The target was 3-hydroxylacyl-ACP dehydratase from Paracoccaceae, possibly a single domain of it.

Target sequence: MLEDALDRMPHSGPMRLIESVLASDLDRVRCIATDHRSPTYPLRLGGMLYGATMIEIGAQAAAIHASLHAVGAAHTGLILALTDVVISRDLVESEGRLEVGAERIEGDENGARYRFEVVDGEGVIVSGELLLSMRRRDD

Starting antibody Fv, numbered sequentially along each chain: VH: QVQLQESGPGLVAPSQSLSITCTVSGFSLKNFDINWVRQPPGKGLEWLGMISREGTTSYNSALKSRLSISKDNSKSQVFLKMNSLHTDDTARYYCARSIPYRITYWGQGTTVTVSS VL: DIVLTQSPASLSASVGETVTITCRASGNIELFVAWYQQKQGKSPQLLVYYAKYLKDGVPSRFSGSGSGTQYSLKINSLQPDDFGSYYCQHHYSTTGTFGGGTKLEIK

This is the structural model for those sequences.
């Protein structure tokens, strides 16, 4: 299941799934995801929106937090690992916007481990931990 | 429909223990954090503690030695225990469902009076 | 640990007035603030989260603002239904902290 979700997910590069930052501090960020209710939402597969695909939203929130609080030059992050992933909803049919959070558990200038979650008004859709590698942004 | 309902003893003697049960409906305890909050008569809200959707607990540090929160997901129940009661533990006790960084649903609360 | 200080502790106002309630944190809390309303004899209800976002169904005459350690709840054109107590809350990790509350009474 997780491996299949990773194979189906777009990379975090040019595909933007985060609309805005709601709140952030040194340890965490909360964001609003782009509107998943659109029929053309990029994470849809065969018209359906699967909870496992929401992991990419979590990854983008973590990358935003790392970028917002990076020391020095701008950075980009790559997902090196996912652990402890829990998918609480197989299908996402939320009427309201999705909120995503990332909390830095540990890290240094080379990377960070984040706990993430994607939620709606009915609770958690997906949660887990991810390891980001931090690299200087290419010009 | 999301509902939370507290059930407690009403009147308890000092030095005894308090047990309150929060029965929830309309959602699964596996998906939400449950908070306990109390309010002494005429006074403000005091956060007591919480139990996370994963079962991890945290407590108000001033009260931690006297508090225990547990739950039974299959029965849709959350339990608050408080030991060594004092008269200033008289309050209305709420259980409340939260999503991150905010409480979204409150029970109606149950009043507990600690008196000899 | 973060302490939230609300002011004023009580406030008298007339219907139609505009009031502002403040919440000061003992350390930088970076918009992780919620506001609750509690009417006499009722449970608290969420009004504002992340300092400025209104919960669905809350009238637009309510607004939240602030940054860093200073936060405010503003109520424009007070209605009779707005009288009661107001609380700010800071949730950090798994712990919550309430301000002392502000009682808003009809003048």
């Amino acid at each position: 299941m997780l491996e299949d979700a990773l194979d189906r997910m777009p990379h975090s590069g040019p595909m933007r799934l985060i609309e805005s930052v709601l709140a952030s501090d040194l340890d965490r960020v909360r964001c609003i995801a782009t509107d998943h209710r659109s029929p053309t939402y990029p994470l849809r597969l065969g018209g359906m929106l699967y909870g496992a695909t929401m992991i990419e939203i979590g990854a983008q929130a973590a990358a935003i937090h790392a970028s917002l609080h990076a020391v020095g030059a701008a950075h980009t992050g790559l997902i090196l690992a996912l652990t402890d992933v829990v998918i609480s909803r197989d299908l996402v049919e939320s009427e309201g916007r999705l909120e995503v959070g990332a909390e830095r558990i540990e890290g240094d200038e080379n990377g960070a481990r984040y706990r993430f979650e994607v939620v709606d008004g009915e609770g958690v859709i997906v949660s887990g931990e991810l390891l980001l590698s931090m690299r200087r942004r290419d010009d | 429909q999301v509902q939370l309902q507290e059930s407690g003893p009403g009147l308890v003697a000092p030095s005894q223990s308090l047990s309150i049960t929060c029965t929830v409906s309309g959602f699964s305890l596996k998906n939400f954090d449950i908070n306990w909050v109390r309010q002494p008569p005429g006074k403000g809200l005091e956060w007591l503690g919480m139990i996370s959707r994963e079962g991890t607990t945290s407590y108000n540090s001033a009260l931690k030695s006297r508090l225990s929160i547990s739950k039974d997901n299959s029965k849709s129940q959350v339990f608050l225990k408080m030991n060594s009661l004092h008269t200033d533990d008289t309050a209305r006790y709420y259980c409340a469902r939260s999503i991150p960084y905010r409480i979204t649903y409150w029970g109606q609360g149950t009043t507990v009076t600690v008196s000899s | 640990d973060i302490v939230l200080t609300q002011s004023p502790a009580s406030l008298s106002a007339s219907v139609g007035e505009t009031v502002t309630i403040t919440c000061r944190a003992s350390g930088n809390i970076e918009l992780f603030v919620a506001w609750y309303q509690q009417k006499q004899g009722k449970s608290p209800q969420l009004l504002v989260y992340y300092a400025k976002y209104l919960k669905d169904g809350v009238p637009s005459r309510f607004s939240g603002s602030g940054s860093g350690t200073q936060y405010s709840l503003k109520i424009n054109s007070l209605q009779p239904d707005d009288f009661g107590s107001y609380y700010c809350q800071h949730h950090y990790s798994t712990t919550g902290t309430f301000g002392g509350g502000t009682k808003l009474e009809i003048k």

Every structure and binding outcome described here was computed rather than measured.

Trial 1 tested VH Y101Q against the starting design, the initial reference. VH Y101, in CDR-H3, lay against target R28 and R30 and hydrogen-bonded to R28. On the matter of Y101Q, predicted binding suffered severely. No dependable model of the complex emerged. Glutamine can still hydrogen-bond, so the missing ingredient was probably the aromatic ring, whose flat face suits arginine side chains.

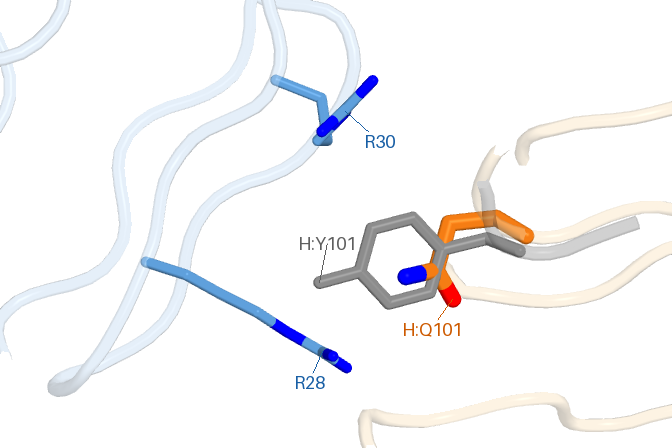
VH Y101Q beside target R28 and R30, with the old side chain in gray, the new one in orange and target residues in blue. Each close-up shows one of several predicted models, with close polar atoms joined by dashes; the text counts only contacts that most of the models share.

Trial 2 combined VH R53V/P100K. VH R53, in CDR-H2, formed a salt bridge with target E117 and touched V124, while VH P100, in CDR-H3, rested on target R30. The R53V/P100K variant showed greatly reduced predicted binding. Its placement on the target was uncertain. Valine could not keep the salt bridge, and lysine brought positive charge toward an arginine, so either mutation could have been responsible.

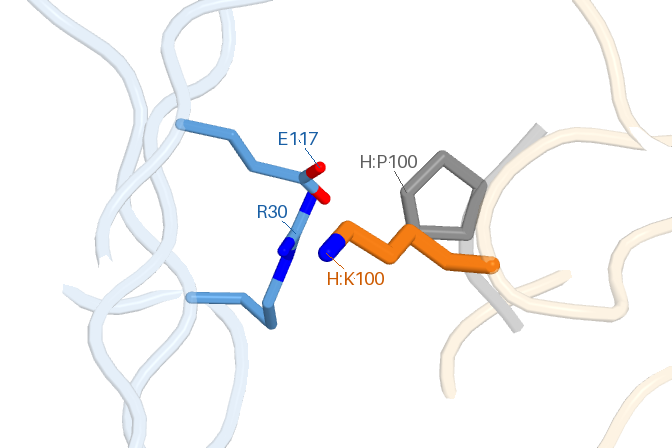
VH P100K, overlaid on the reference pose, with target R30 and E117.

Trial 3 introduced VH N31Y/P100Y. VH N31, in CDR-H1, only grazed target S88 and the E122–V124 loop, and VH P100 sat against target R30. In the predictions, it seemed that this variant bound far less strongly than the reference. It had no reliable pose. Two bulky rings may have crowded the interface, or losing proline may have loosened CDR-H3.

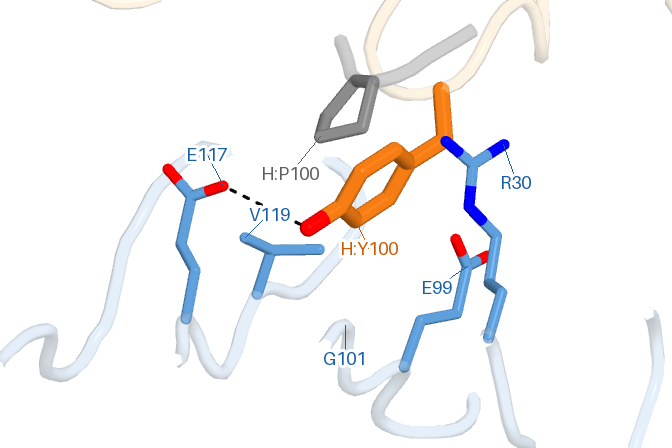
VH P100Y with target R30, E99, E117 and V119.

Trial 4 paired VH R53T with VL F32L. The arginine supplied the salt bridge to target E117, and the CDR-L1 phenylalanine covered target A23, D25 and R28. With R53T/F32L, the modelled binder held the target much less firmly. No convincing arrangement was found. A charge pair and an aromatic surface had gone together, and this trial could not divide the blame.

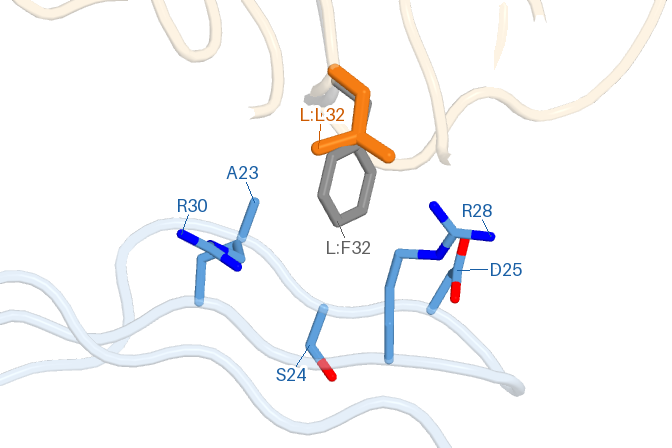
VL F32L, overlaid on the reference pose, with target A23, S24, D25, R28 and R30.

Trial 5 joined VH R53F with VL Y92N. VH R53 reached target E117 and V124, and VL Y92, in CDR-L3, leaned on target R28. For predicted binding, R53F/Y92N was strongly detrimental. The complex could not be modelled with confidence. All three replacements of VH R53 had removed its charge and fared badly, which suggested that the salt bridge mattered, although each came with a second mutation.

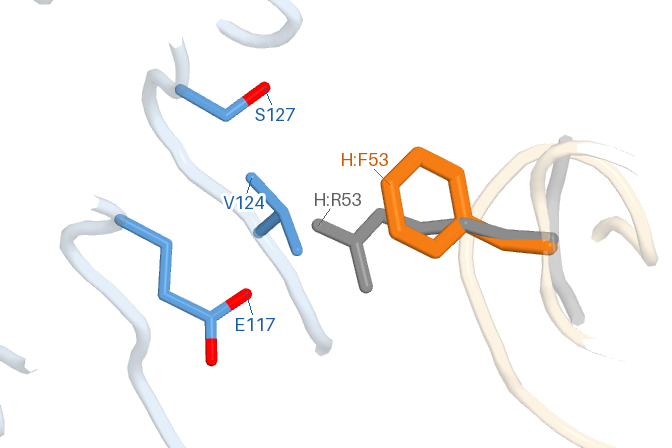
VH R53F, overlaid on the reference pose, with target E117, V124 and S127.

Trial 6 made the single mutation VL S93K, at a CDR-L3 serine that hydrogen-bonded to target R28. What S93K produced was essentially unaltered predicted binding. The lysine formed a salt bridge with target D27 in place of the hydrogen bond, perhaps an even trade. The reference was kept.

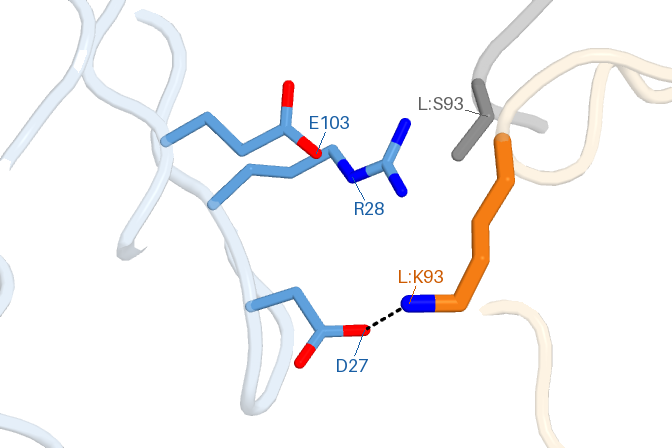
VL S93K with target D27, R28 and E103.

Trial 7 tested VL E30S/S93Y. VL E30, in CDR-L1, lay against target D25, and VL S93 made the hydrogen bond to target R28. As for E30S/S93Y, computed binding suffered heavily. There was no trustworthy pose to inspect. Since lysine had been tolerated at VL 93, the serine itself appeared dispensable. A rigid tyrosine may have fitted poorly there, or serine at VL 30 may have been too small to maintain contact.

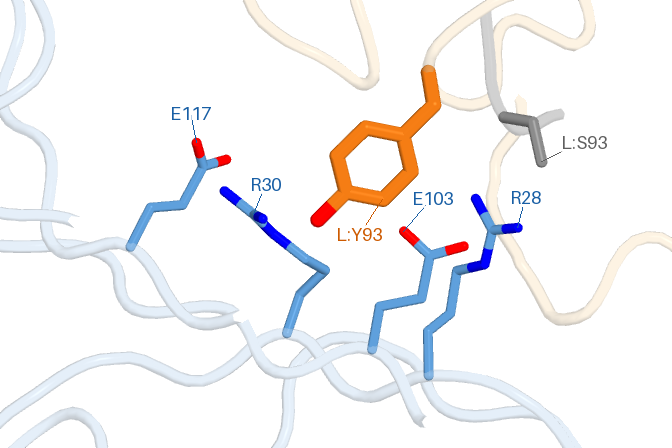
VL S93Y, overlaid on the reference pose, with target R28, R30, E103 and E117.

Trial 8 combined VH R102V with VL Y53L. The CDR-H3 arginine formed a salt bridge with target E99, and the CDR-L2 tyrosine rested on target L22. The R102V/Y53L variant showed sharply reduced binding in the predictions. Its position remained unresolved. Leucine could in principle still pack against a leucine, making the lost charge pair the likelier, though unproven, cause.

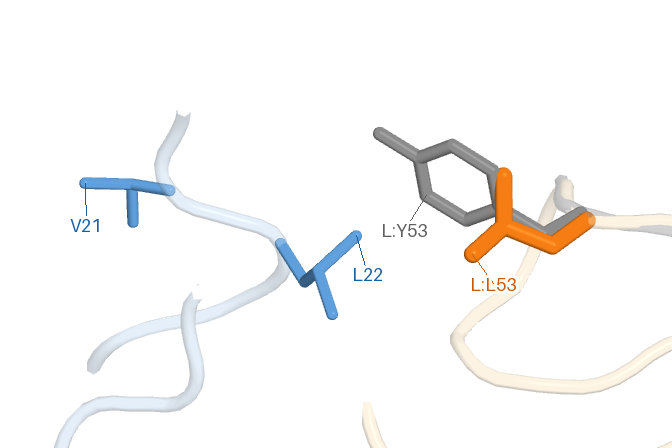
VL Y53L, overlaid on the reference pose, with target V21 and L22.

Trial 9 introduced VL E30Q/Y50N. VL E30 touched target D25, while VL Y50, in CDR-L2, contacted target L22, A23, R30 and E99 and hydrogen-bonded to the last two. It seemed from the modelling that this variant bound far less strongly than the reference. No credible complex resulted. Asparagine was probably too short to stand in for tyrosine across this patch, although the milder E30Q was not assessed separately.

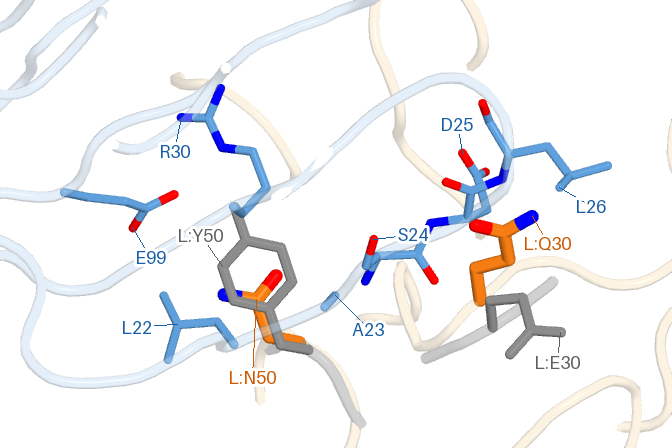
VL E30Q/Y50N, overlaid on the reference pose, with target L22 through L26, R30 and E99.

Trial 10 took VL F32L alone, replacing the ring that covered target A23, D25 and R28. With F32L, the binder was predicted to hold the target much less firmly. Its pose was uncertain, and the mutation was thus sufficient to account for the result of trial 4. Hydrophobicity alone apparently did not serve here, perhaps because branched leucine could not lie across the target's strands as a flat ring did.

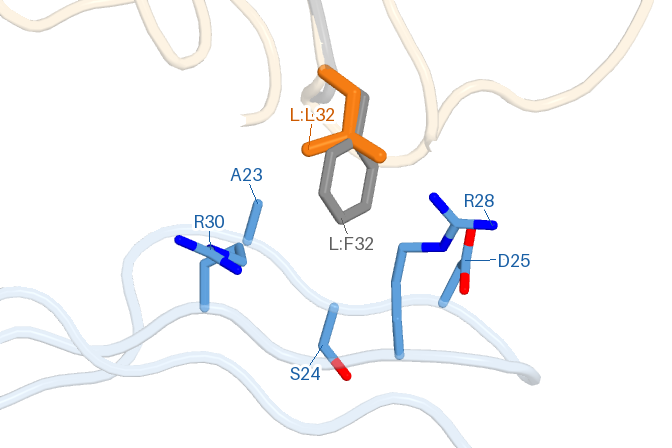
VL F32L, overlaid on the reference pose, against target A23, S24, D25, R28 and R30.

Trial 11 tested VL Y92T, at the tyrosine leaning on target R28. For computed binding, Y92T was beneficial, and the variant became the reference. Threonine still touched target R28. Nearby, VL S93 gained a hydrogen bond to target E103, while VH Y101 lost its hydrogen bond to target R28. The smaller side chain may have let CDR-L3 settle more comfortably. Size was unlikely to be the whole explanation, since asparagine had fared badly here, albeit alongside VH R53F.

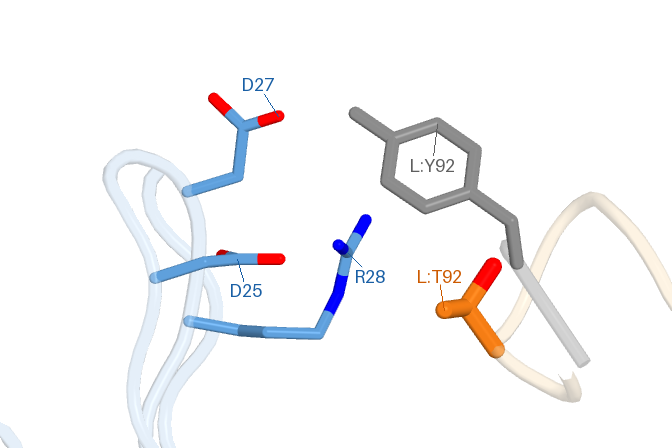
VL Y92T with target D25, D27 and R28.

Trial 12 added VL E30H/H91S to the new reference. VL E30 lay against target D25, and VL H91, in CDR-L3, had no consistent target contact. What E30H/H91S produced was tighter predicted binding, and both mutations were carried forward. VL H30 kept the contact with target D25, and VL S91 made a backbone hydrogen bond to target R28. The gain came even though VH R53 now sat near the like-charged target R115. Removing an acid from beside an aspartate, or making room around target R28, could have helped. Charge relief could not be assumed sufficient, because the paired variants containing E30S and E30Q had done poorly.

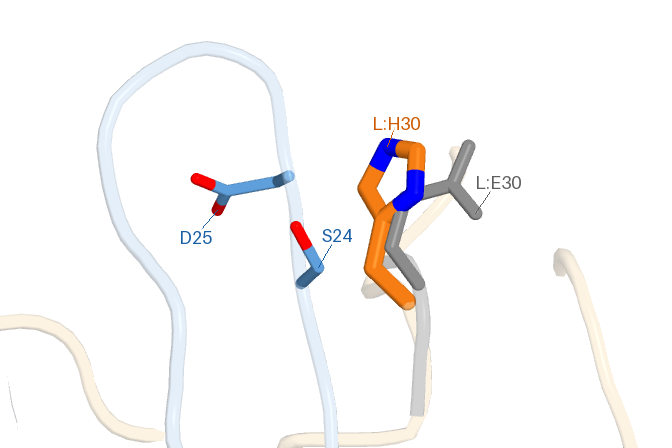
VL E30H with target S24 and D25.

Trial 13 paired VH P100H with VL Y50D. The proline rested on target R30, and the tyrosine spanned target L22, A23, R30 and E99. On the matter of P100H/Y50D, modelled binding suffered greatly. The variant could not be placed reliably. Aspartate removed the ring and brought negative charge toward target E99. Lysine, tyrosine and histidine at VH 100 had now all appeared in much weaker predictions, consistent with a need for compact, rigid proline, though none was tested alone.

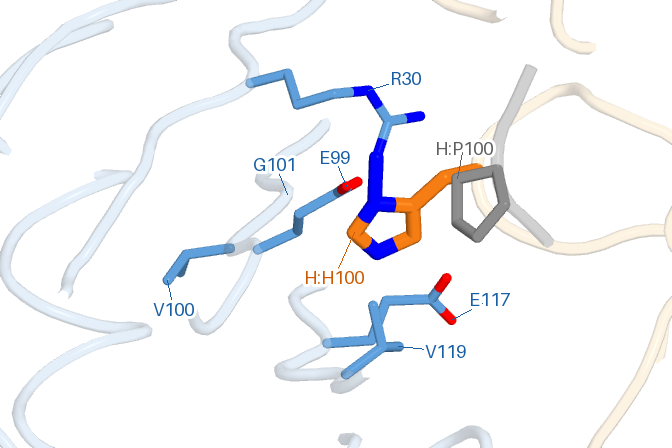
VH P100H with target R30, E99, E117 and V119.

Trial 14 combined VH I99L with VL Y53E. VH I99, in CDR-H3, just brushed target D120, and VL Y53 rested on target L22. The I99L/Y53E variant showed improved predicted binding and became the reference. VL E53 kept the contact with target L22 and added a salt bridge to R97. VH L99 settled against target G121, and VH P100 gained contact with target V119. VH R53 was no longer close to target R115, although VH E54 lost a salt bridge to that residue. Both the new charge pair and the closer CDR-H3 fit were plausible contributors.

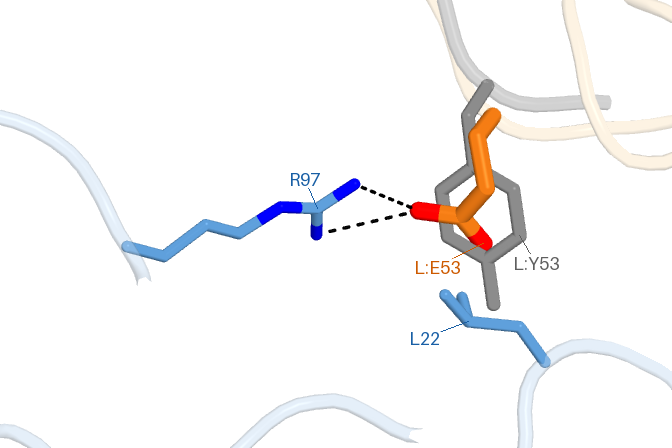
VL Y53E with target L22 and R97.

Trial 15 introduced VL Y50M/T92V. VL Y50 packed across target L22, A23, R30 and E99 with hydrogen bonds to the last two, and VL T92 touched target R28. It seemed that the computed variant bound far less strongly than the reference. Methionine retained only the contact with target R30 and neither hydrogen bond, whereas valine still touched target R28. VL L31 picked up target A23, but VL F32 lost target S24 and VL S91 lost its backbone hydrogen bond. Losing the tyrosine was the likelier cause, in line with the asparagine and aspartate variants, although T92V may have contributed.

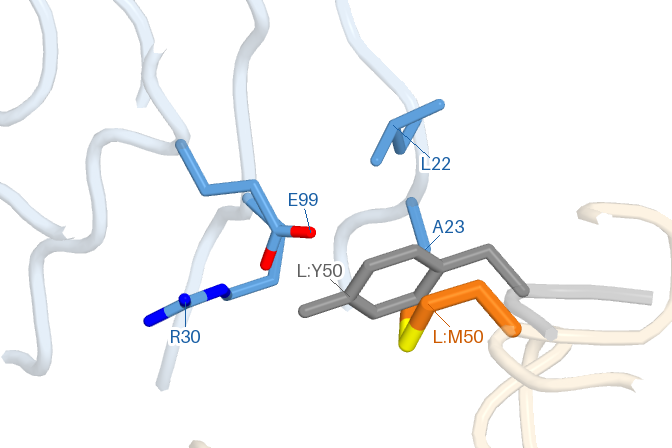
VL Y50M with target L22, A23, R30 and E99.

Trial 16 paired the reversion VH L99I with VL K52D. VH L99 sat against target G121, while VL K52, in CDR-L2, made no regular target contact. With L99I/K52D, the binder was expected to hold the target less firmly. Neither new residue made a lasting contact, and VH P100 lost target V119, although VH E54 regained its salt bridge to target R115. This reversed part of the shift seen in trial 14 and suggested that leucine seated CDR-H3 better than isoleucine, but an indirect effect of K52D remained possible.

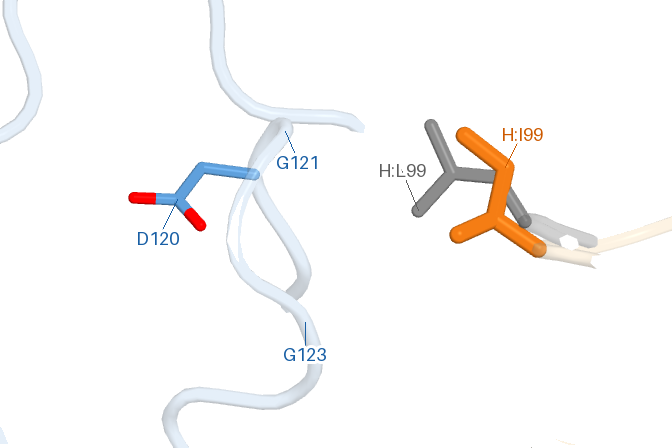
VH L99I with target D120, G121 and G123.

The best design overall came from trial 14 and carried VH I99L and VL E30H/Y53E/H91S/Y92T. It was predicted to bind far better than the starting design, with a confidently modelled interface.

Final sequence: VH: QVQLQESGPGLVAPSQSLSITCTVSGFSLKNFDINWVRQPPGKGLEWLGMISREGTTSYNSALKSRLSISKDNSKSQVFLKMNSLHTDDTARYYCARSLPYRITYWGQGTTVTVSS VL: DIVLTQSPASLSASVGETVTITCRASGNIHLFVAWYQQKQGKSPQLLVYYAKELKDGVPSRFSGSGSGTQYSLKINSLQPDDFGSYYCQHSTSTTGTFGGGTKLEIK

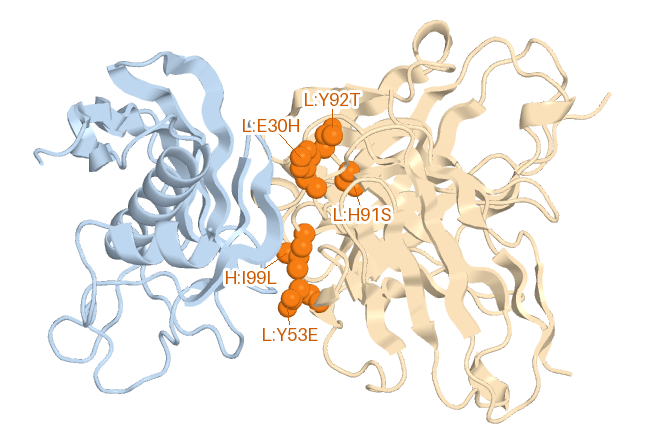
The final complex, with the target in pale blue, the binder in pale orange and side chains differing from the start as orange spheres.

On this target, the predictions favored aromatic rings over the strand surface around L22, A23, R28 and R30. Single mutations supported VH Y101 and VL F32 most directly, and paired mutations pointed to VL Y50, with its hydrogen bonds to target R30 and E99. Around this core they favored complementary charges: VH R53 with target E117, VH R102 with target E99, and VL E53 with target R97, which also hydrogen-bonded to framework VL Y49.

The preferred fit placed VH P100 against target R30 and V119 and VH L99 against target G121, with VH F32 resting on the same target loop at E122 and G123. It also had small polar VL S91 and T92 beside target R28, and VL H30 beside target D25. Of the adopted mutations, only Y92T was shown to help on its own. The predictions argued against replacing the three core rings with polar or aliphatic side chains and, less conclusively, against neutralizing the two VH arginines or substituting larger residues for the CDR-H3 proline.